# Shaping a nanobody against a DUF192 domain

A surface that mixes small polar residues, charges and scattered hydrophobic groups poses an awkward problem: a binder has to cover the nonpolar patches without stranding the polar groups between them. That is the situation at this helix-and-loop site on a DUF192 domain-containing protein from unclassified Actinomycetota.

Target sequence: MPEVLAAFPRADILVSGETWTVVIADTPALRSQGLMGVSDLGDLDGMLFVFEADTTVGFWMKDTLIPLDVALFGAEGTLVDLLAMVPCADDPCPTYHPSGRYRYALESAPGAFEGLEPLELVVP

Starting nanobody: QVQLQESGGGLVQPGGSLRLSCAASGSDLSDYLVGWYRQAPGKQREPVAISFSEDTAYYAEPVKGRFTISRDNAQNKVYLQMNSLKPEDTAVYYCWLRHYETMPESWGQGTQVTVSS

Every structure and every shift in binding described here comes from computation, not experiment. Residues are numbered sequentially along each chain, not by an antibody scheme. Each variant is compared with the baseline, the best design up to that point.

## T56L and Y58R

These CDR2 swaps add a hydrophobic side chain and a positive charge. The starting nanobody has no reliable pose, so its residues have no assignable contacts. The variant scores below the start. It also fails to settle on the target, leaving no structural explanation.

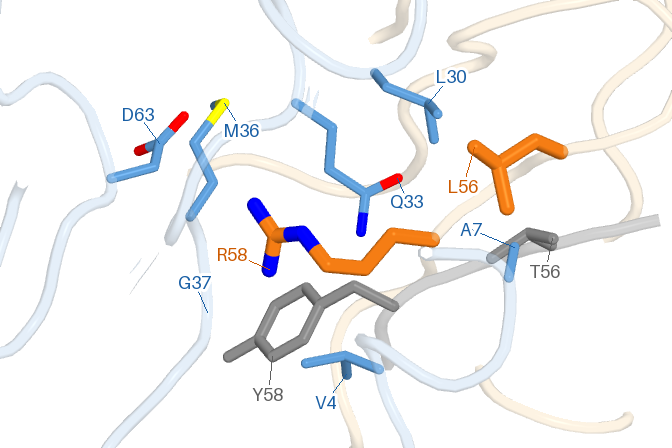
T56L and Y58R, with old side chains in gray, new ones in orange, and target residues including V4, M36 and G37 in blue. In every panel, a dashed line is a polar contact in that particular model; the discussion ignores those that don't recur across predictions.

## H99F

In CDR3, a histidine with no known partners becomes phenylalanine. This scores below the baseline. The placement stays uncertain, so contacts cannot say why.

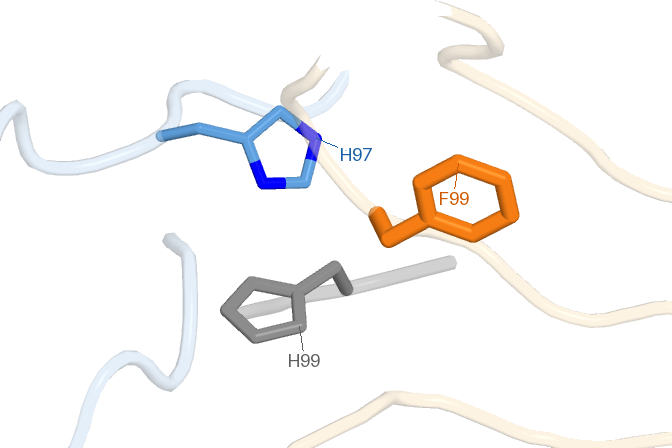
H99F near target H97, with the old binder laid onto the new pose.

## I50L and Y100S

One swap moves a branch point in CDR2 and the other removes a ring from CDR3, both at positions without defined contacts. The pair scores below the baseline. No dependable pose emerges, and the two effects cannot be separated.

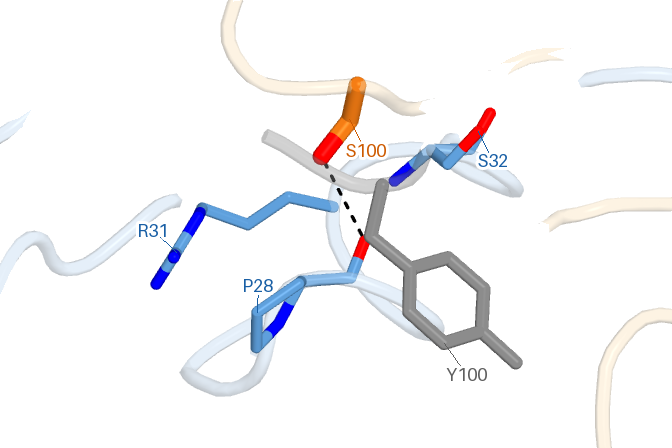
Y100S near target P28, R31 and S32, with the old binder laid onto the new pose.

## L33Y

CDR1's L33, also unplaced, gives way to a bulkier tyrosine. The result scores below the baseline, again without a model firm enough to interpret.

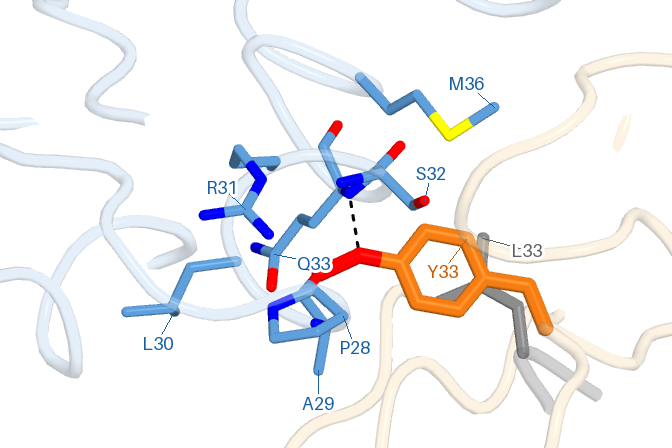
L33Y beside target residues including A29, S32 and Q33.

## Y58L

Y58 in CDR2, whose partners are undefined, becomes leucine. The variant scores far above the start and becomes the baseline. There is now a credible pose, with L58 against target V4 and G37. Glycine leaves its backbone exposed, and a compact hydrophobic side chain plausibly lies against it more comfortably than a long phenol.

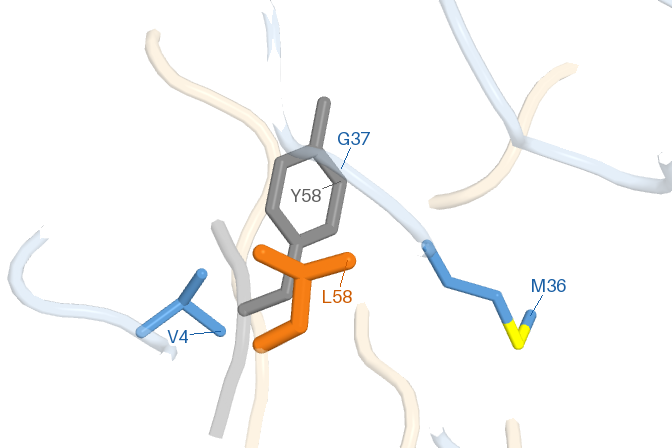
Y58L with target V4, M36 and G37.

## L33H

In this pose binder L33 rests against target S32. Histidine in its place scores about level with the baseline, so leucine stays. The ring touches S32 and Q33, hydrogen bonding to the former and to the backbone of the latter. Those bonds may only repay the cost of stripping water from the polar groups.

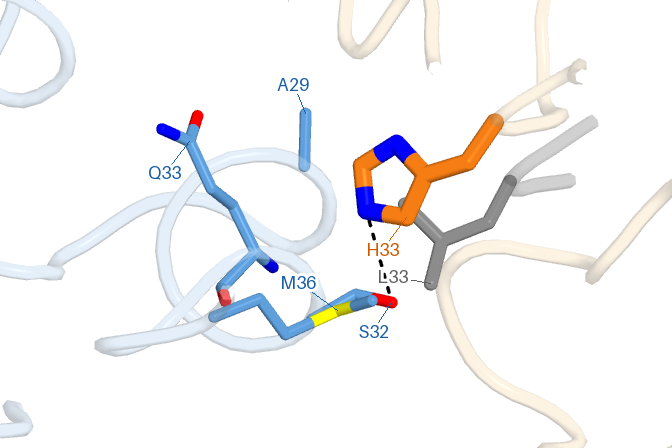
L33H with target A29, S32, Q33 and M36.

## A57S

A57 in CDR2 makes no lasting contact with the target, and serine adds a hydroxyl to it. The swap scores above the baseline and is carried forward. S57 has no steady target partner either, so the contacts do not explain the gain; an effect on the loop's shape is possible.

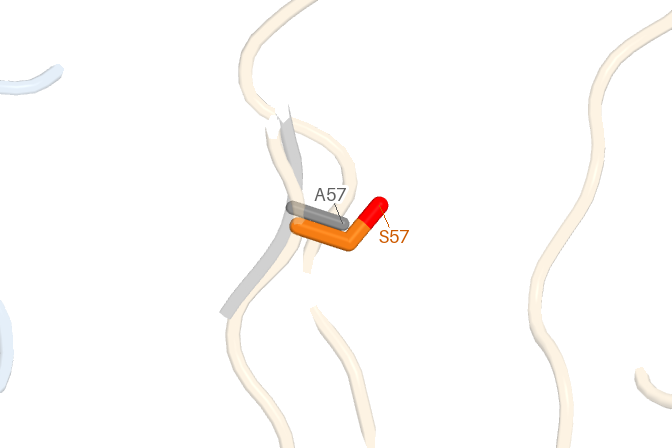
A57S, with no target residue near enough to draw.

## L33H and Y100V

Histidine again replaces the leucine touching target S32, while valine replaces Y100, which lies against target P28 and A29 and hydrogen bonds through its backbone to S32. Together they score below the baseline.

H33 bonds to S32 and the backbones of A29 and Q33. V100 keeps the packing but loses the backbone bond. Elsewhere, binder M103 leaves target W60, and binder E105 moves away from target D91. CDR3 may be seated less well, though neither swap can be blamed alone.

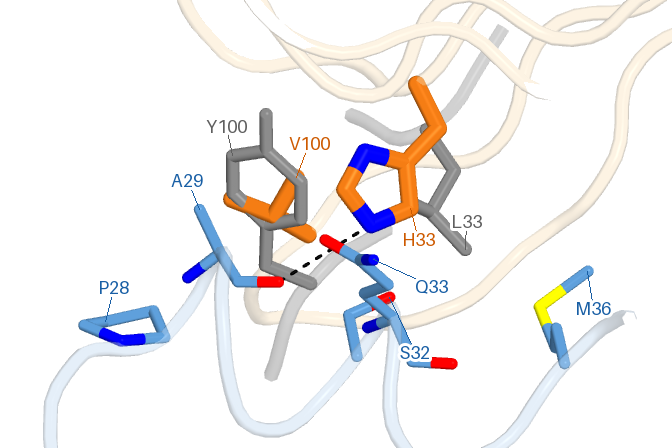
L33H and Y100V with target P28, A29, S32, Q33 and M36.

## R98L and Y100V

The same valine swap, at the position facing target P28, A29 and S32, now comes with leucine in place of R98, which leans on target W60. This combination scores above the baseline, and both swaps are kept.

L98 still meets W60, and V100 retains both its packing and the backbone bond. Binder T56 gains contact with target V4, while binder M103 moves from W60 to S32. Leucine may suit the indole by covering it without bringing a charge along, but the credit belongs to the pair.

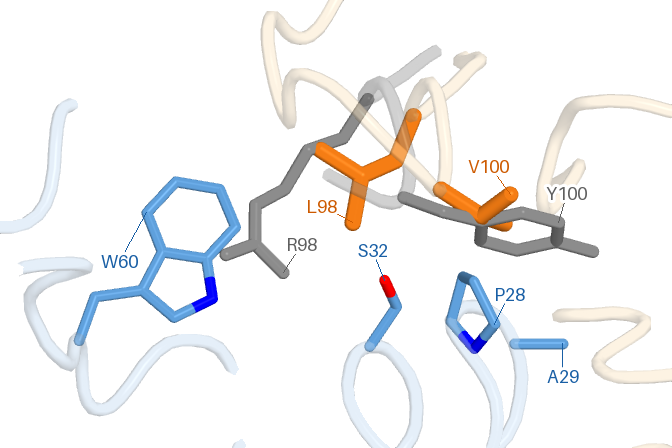
R98L and Y100V with target P28, A29, S32 and W60.

## E105D

E105 in CDR3 lies against target W60 and forms a salt bridge with K62, close to the like charge of D91. Shortened to aspartate, it scores below the baseline. D105 keeps W60 and K62 and escapes D91, yet binder M103 loses target S32. Glutamate's extra length may help position the loop, outweighing any repulsion.

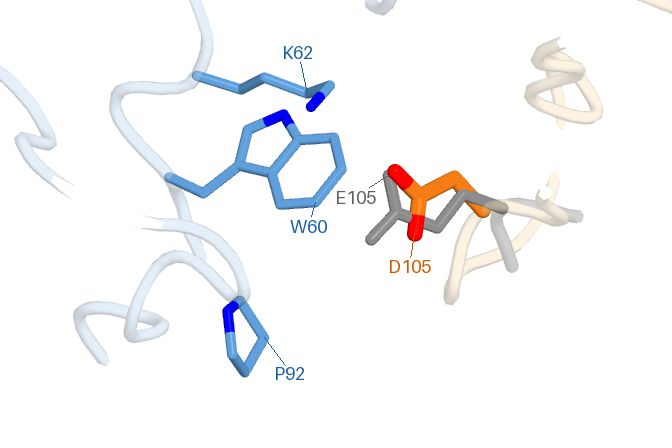
E105D with target W60, K62 and P92.

## F52L and L58R

In CDR2, F52 spans target V4, Q33 and M36, while L58 covers G37. Changing them to leucine and arginine gives a variant that scores far below the baseline. The pose becomes unreliable. Losing the broad ring, placing a charge on a largely nonpolar patch, or both could be responsible.

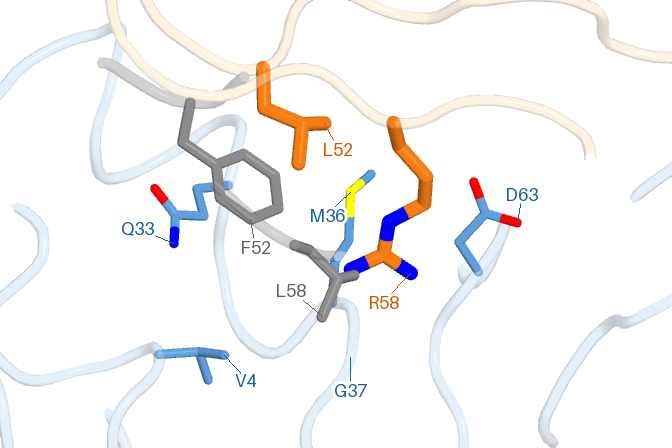
F52L and L58R with target V4, Q33, M36, G37 and D63.

## L33T and F52L

Here the removal of the ring from target V4, Q33 and M36 is paired with threonine in place of the leucine on S32. The variant scores far below the baseline and has no trustworthy pose. F52L is common to both of these double swaps, which casts suspicion on it without isolating it.

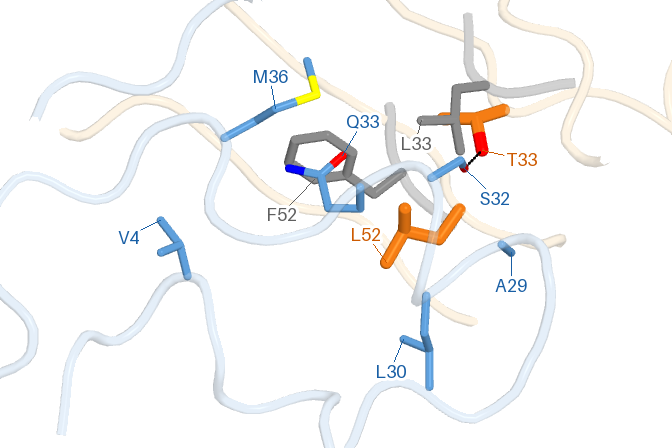
L33T and F52L with target residues including V4, S32, Q33 and M36.

## L33V

Valine shortens the binder side chain that touches target S32 while keeping it hydrophobic. This scores far below the baseline. V33 only grazes S32, and binder F52 and T56 both lose target V4. Since histidine is tolerated here, the position probably needs moderate reach more than hydrophobicity, and that reach may help seat CDR2.

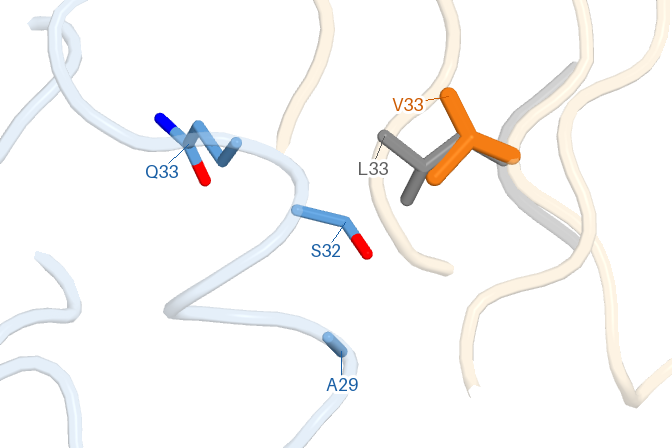
L33V with target A29, S32 and Q33.

## L58V

The same shortening is applied to binder L58, which sits on target G37. The variant scores far below the baseline. V58 loses G37 and merely brushes V4. Binder I50 gains target D63 and binder E105 moves away from D91, but neither compensates. Valine, branched close to the backbone, seems too short to do leucine's job.

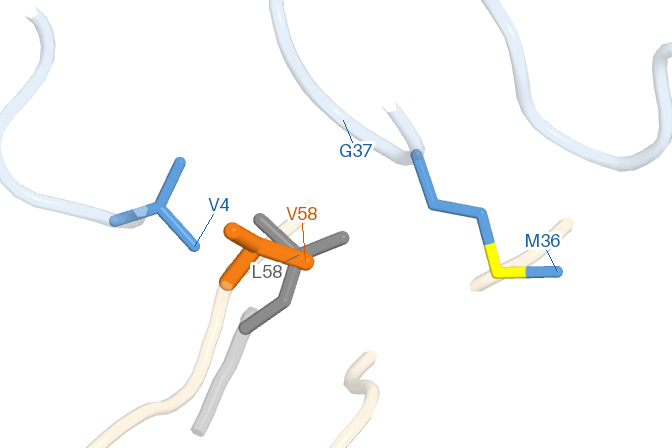
L58V with target V4, M36 and G37.

## E101Y

E101 in CDR3 rests against target P28, and tyrosine trades its charge for a ring. The swap scores far below the baseline, and the model no longer places the nanobody with confidence. Aromatic rings often stack well on proline, but without a pose the reason this one does poorly stays open.

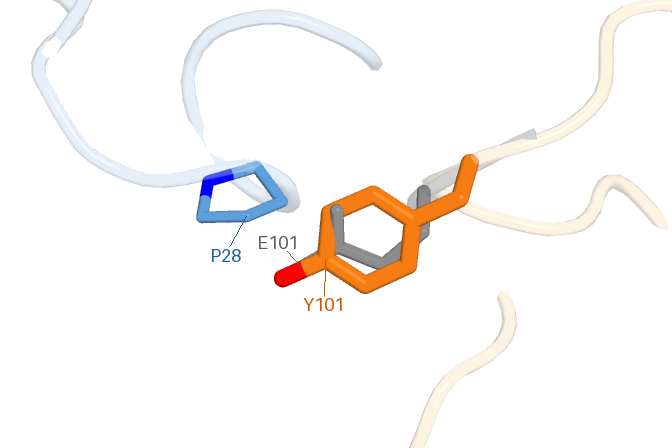
E101Y near target P28, with the variant laid onto the earlier design's pose.

## V100L

Binder V100 touches target P28 and A29 and bonds through its backbone to S32. With leucine there, the design scores below the baseline. The packing survives but the hydrogen bond goes. The larger tyrosine could make that bond, so leucine's shape, more than its size, may displace the backbone.

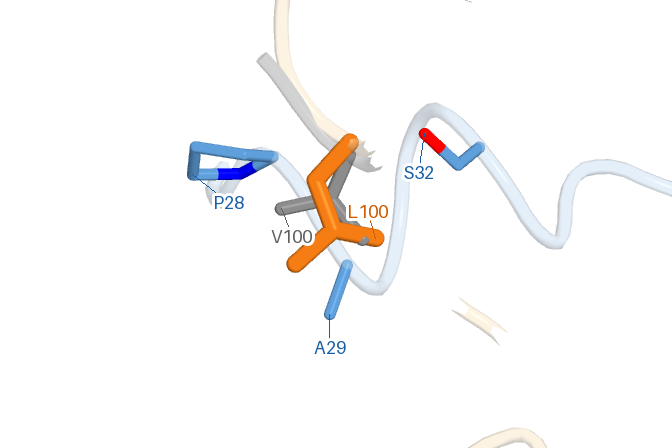
V100L with target P28, A29 and S32.

## V100T

Threonine puts a hydroxyl in place of one methyl on the valine facing target P28, A29 and S32. It scores about even with the baseline, and valine is retained. T100 preserves the packing and backbone bond and also presses against S32, while binder R45 gains a salt bridge to target D91. The shared branched shape appears to matter more than polarity or the added contacts.

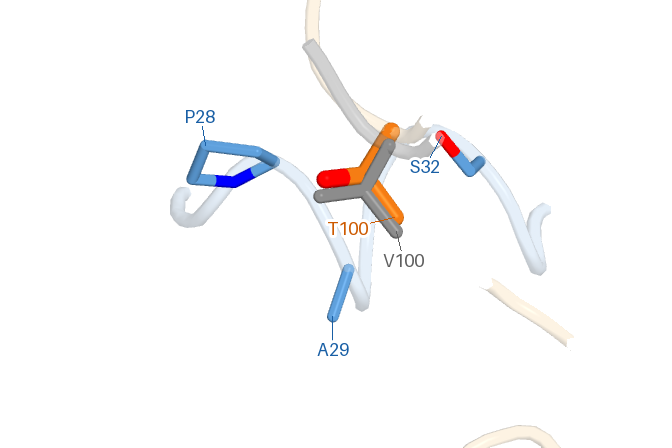
V100T with target P28, A29 and S32.

## I50T

I50 in CDR2 makes only glancing contact with target M36 and D63. The smaller, more polar threonine scores below the baseline. T50 has no steady target partner, and the salt bridge between binder R45 and target D91 appears again without rescuing the variant. Isoleucine may fill space or support neighbouring binder side chains.

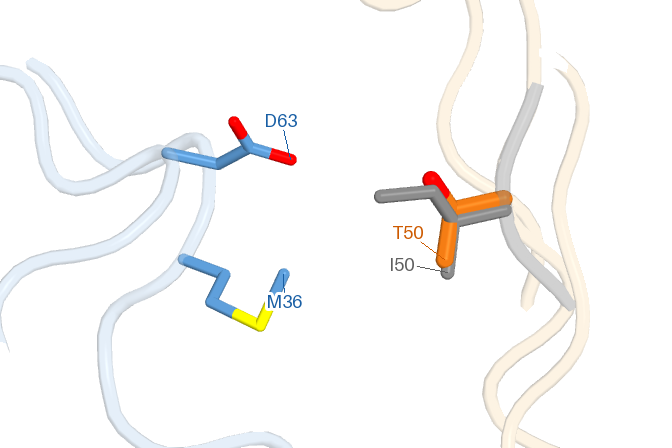
I50T with target M36 and D63.

## The design with A57S, Y58L, R98L and Y100V

The best design carries these four swaps, scores far above the start and has a confidently predicted interface.

Final sequence: QVQLQESGGGLVQPGGSLRLSCAASGSDLSDYLVGWYRQAPGKQREPVAISFSEDTSLYAEPVKGRFTISRDNAQNKVYLQMNSLKPEDTAVYYCWLLHVETMPESWGQGTQVTVSS

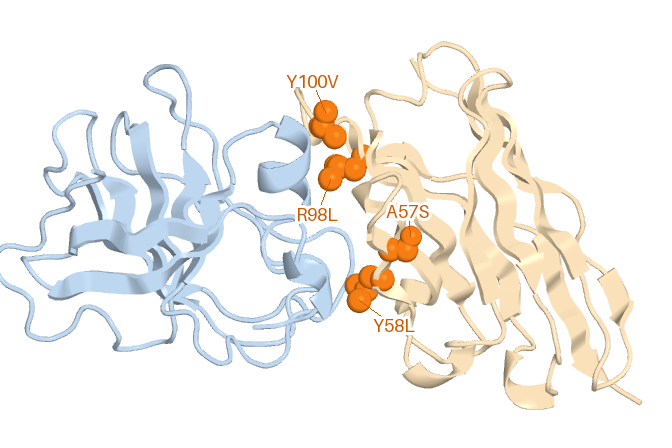
The final complex, with the target in pale blue, the binder in pale orange and the changed side chains as orange spheres.

In CDR2, the predictions favor hydrophobic cover over target V4, M36 and G37. Leucine at binder position 58 has the clearest support, joined by T56 and probably the ring of F52. Serine at 57 and isoleucine at 50 are preferred despite little or no direct contact. In CDR1, position 33 needs a medium-sized side chain that reaches target S32, either leucine or histidine.

In CDR3, the models favor L98 on target W60, together with valine or threonine at 100, lying on P28 and A29 with its backbone bonded to S32. Glutamate is preferred at 101, beside target P28, and at 105, paired with K62. Binder M103 on S32 and W96 on K62 complete the modelled interface, along with framework Y37 and P47 on D63 and Q44 on D90, though none of these is varied.

The predictions argue against valine at 33 or 58, threonine at 50, leucine at 100, tyrosine at 101 and aspartate at 105, and less cleanly against arginine at 58 or leucine at 52. Extra hydrogen bonds and salt bridges bring no evident gain in predicted binding here; side chains of suitable length and shape appear to count for more.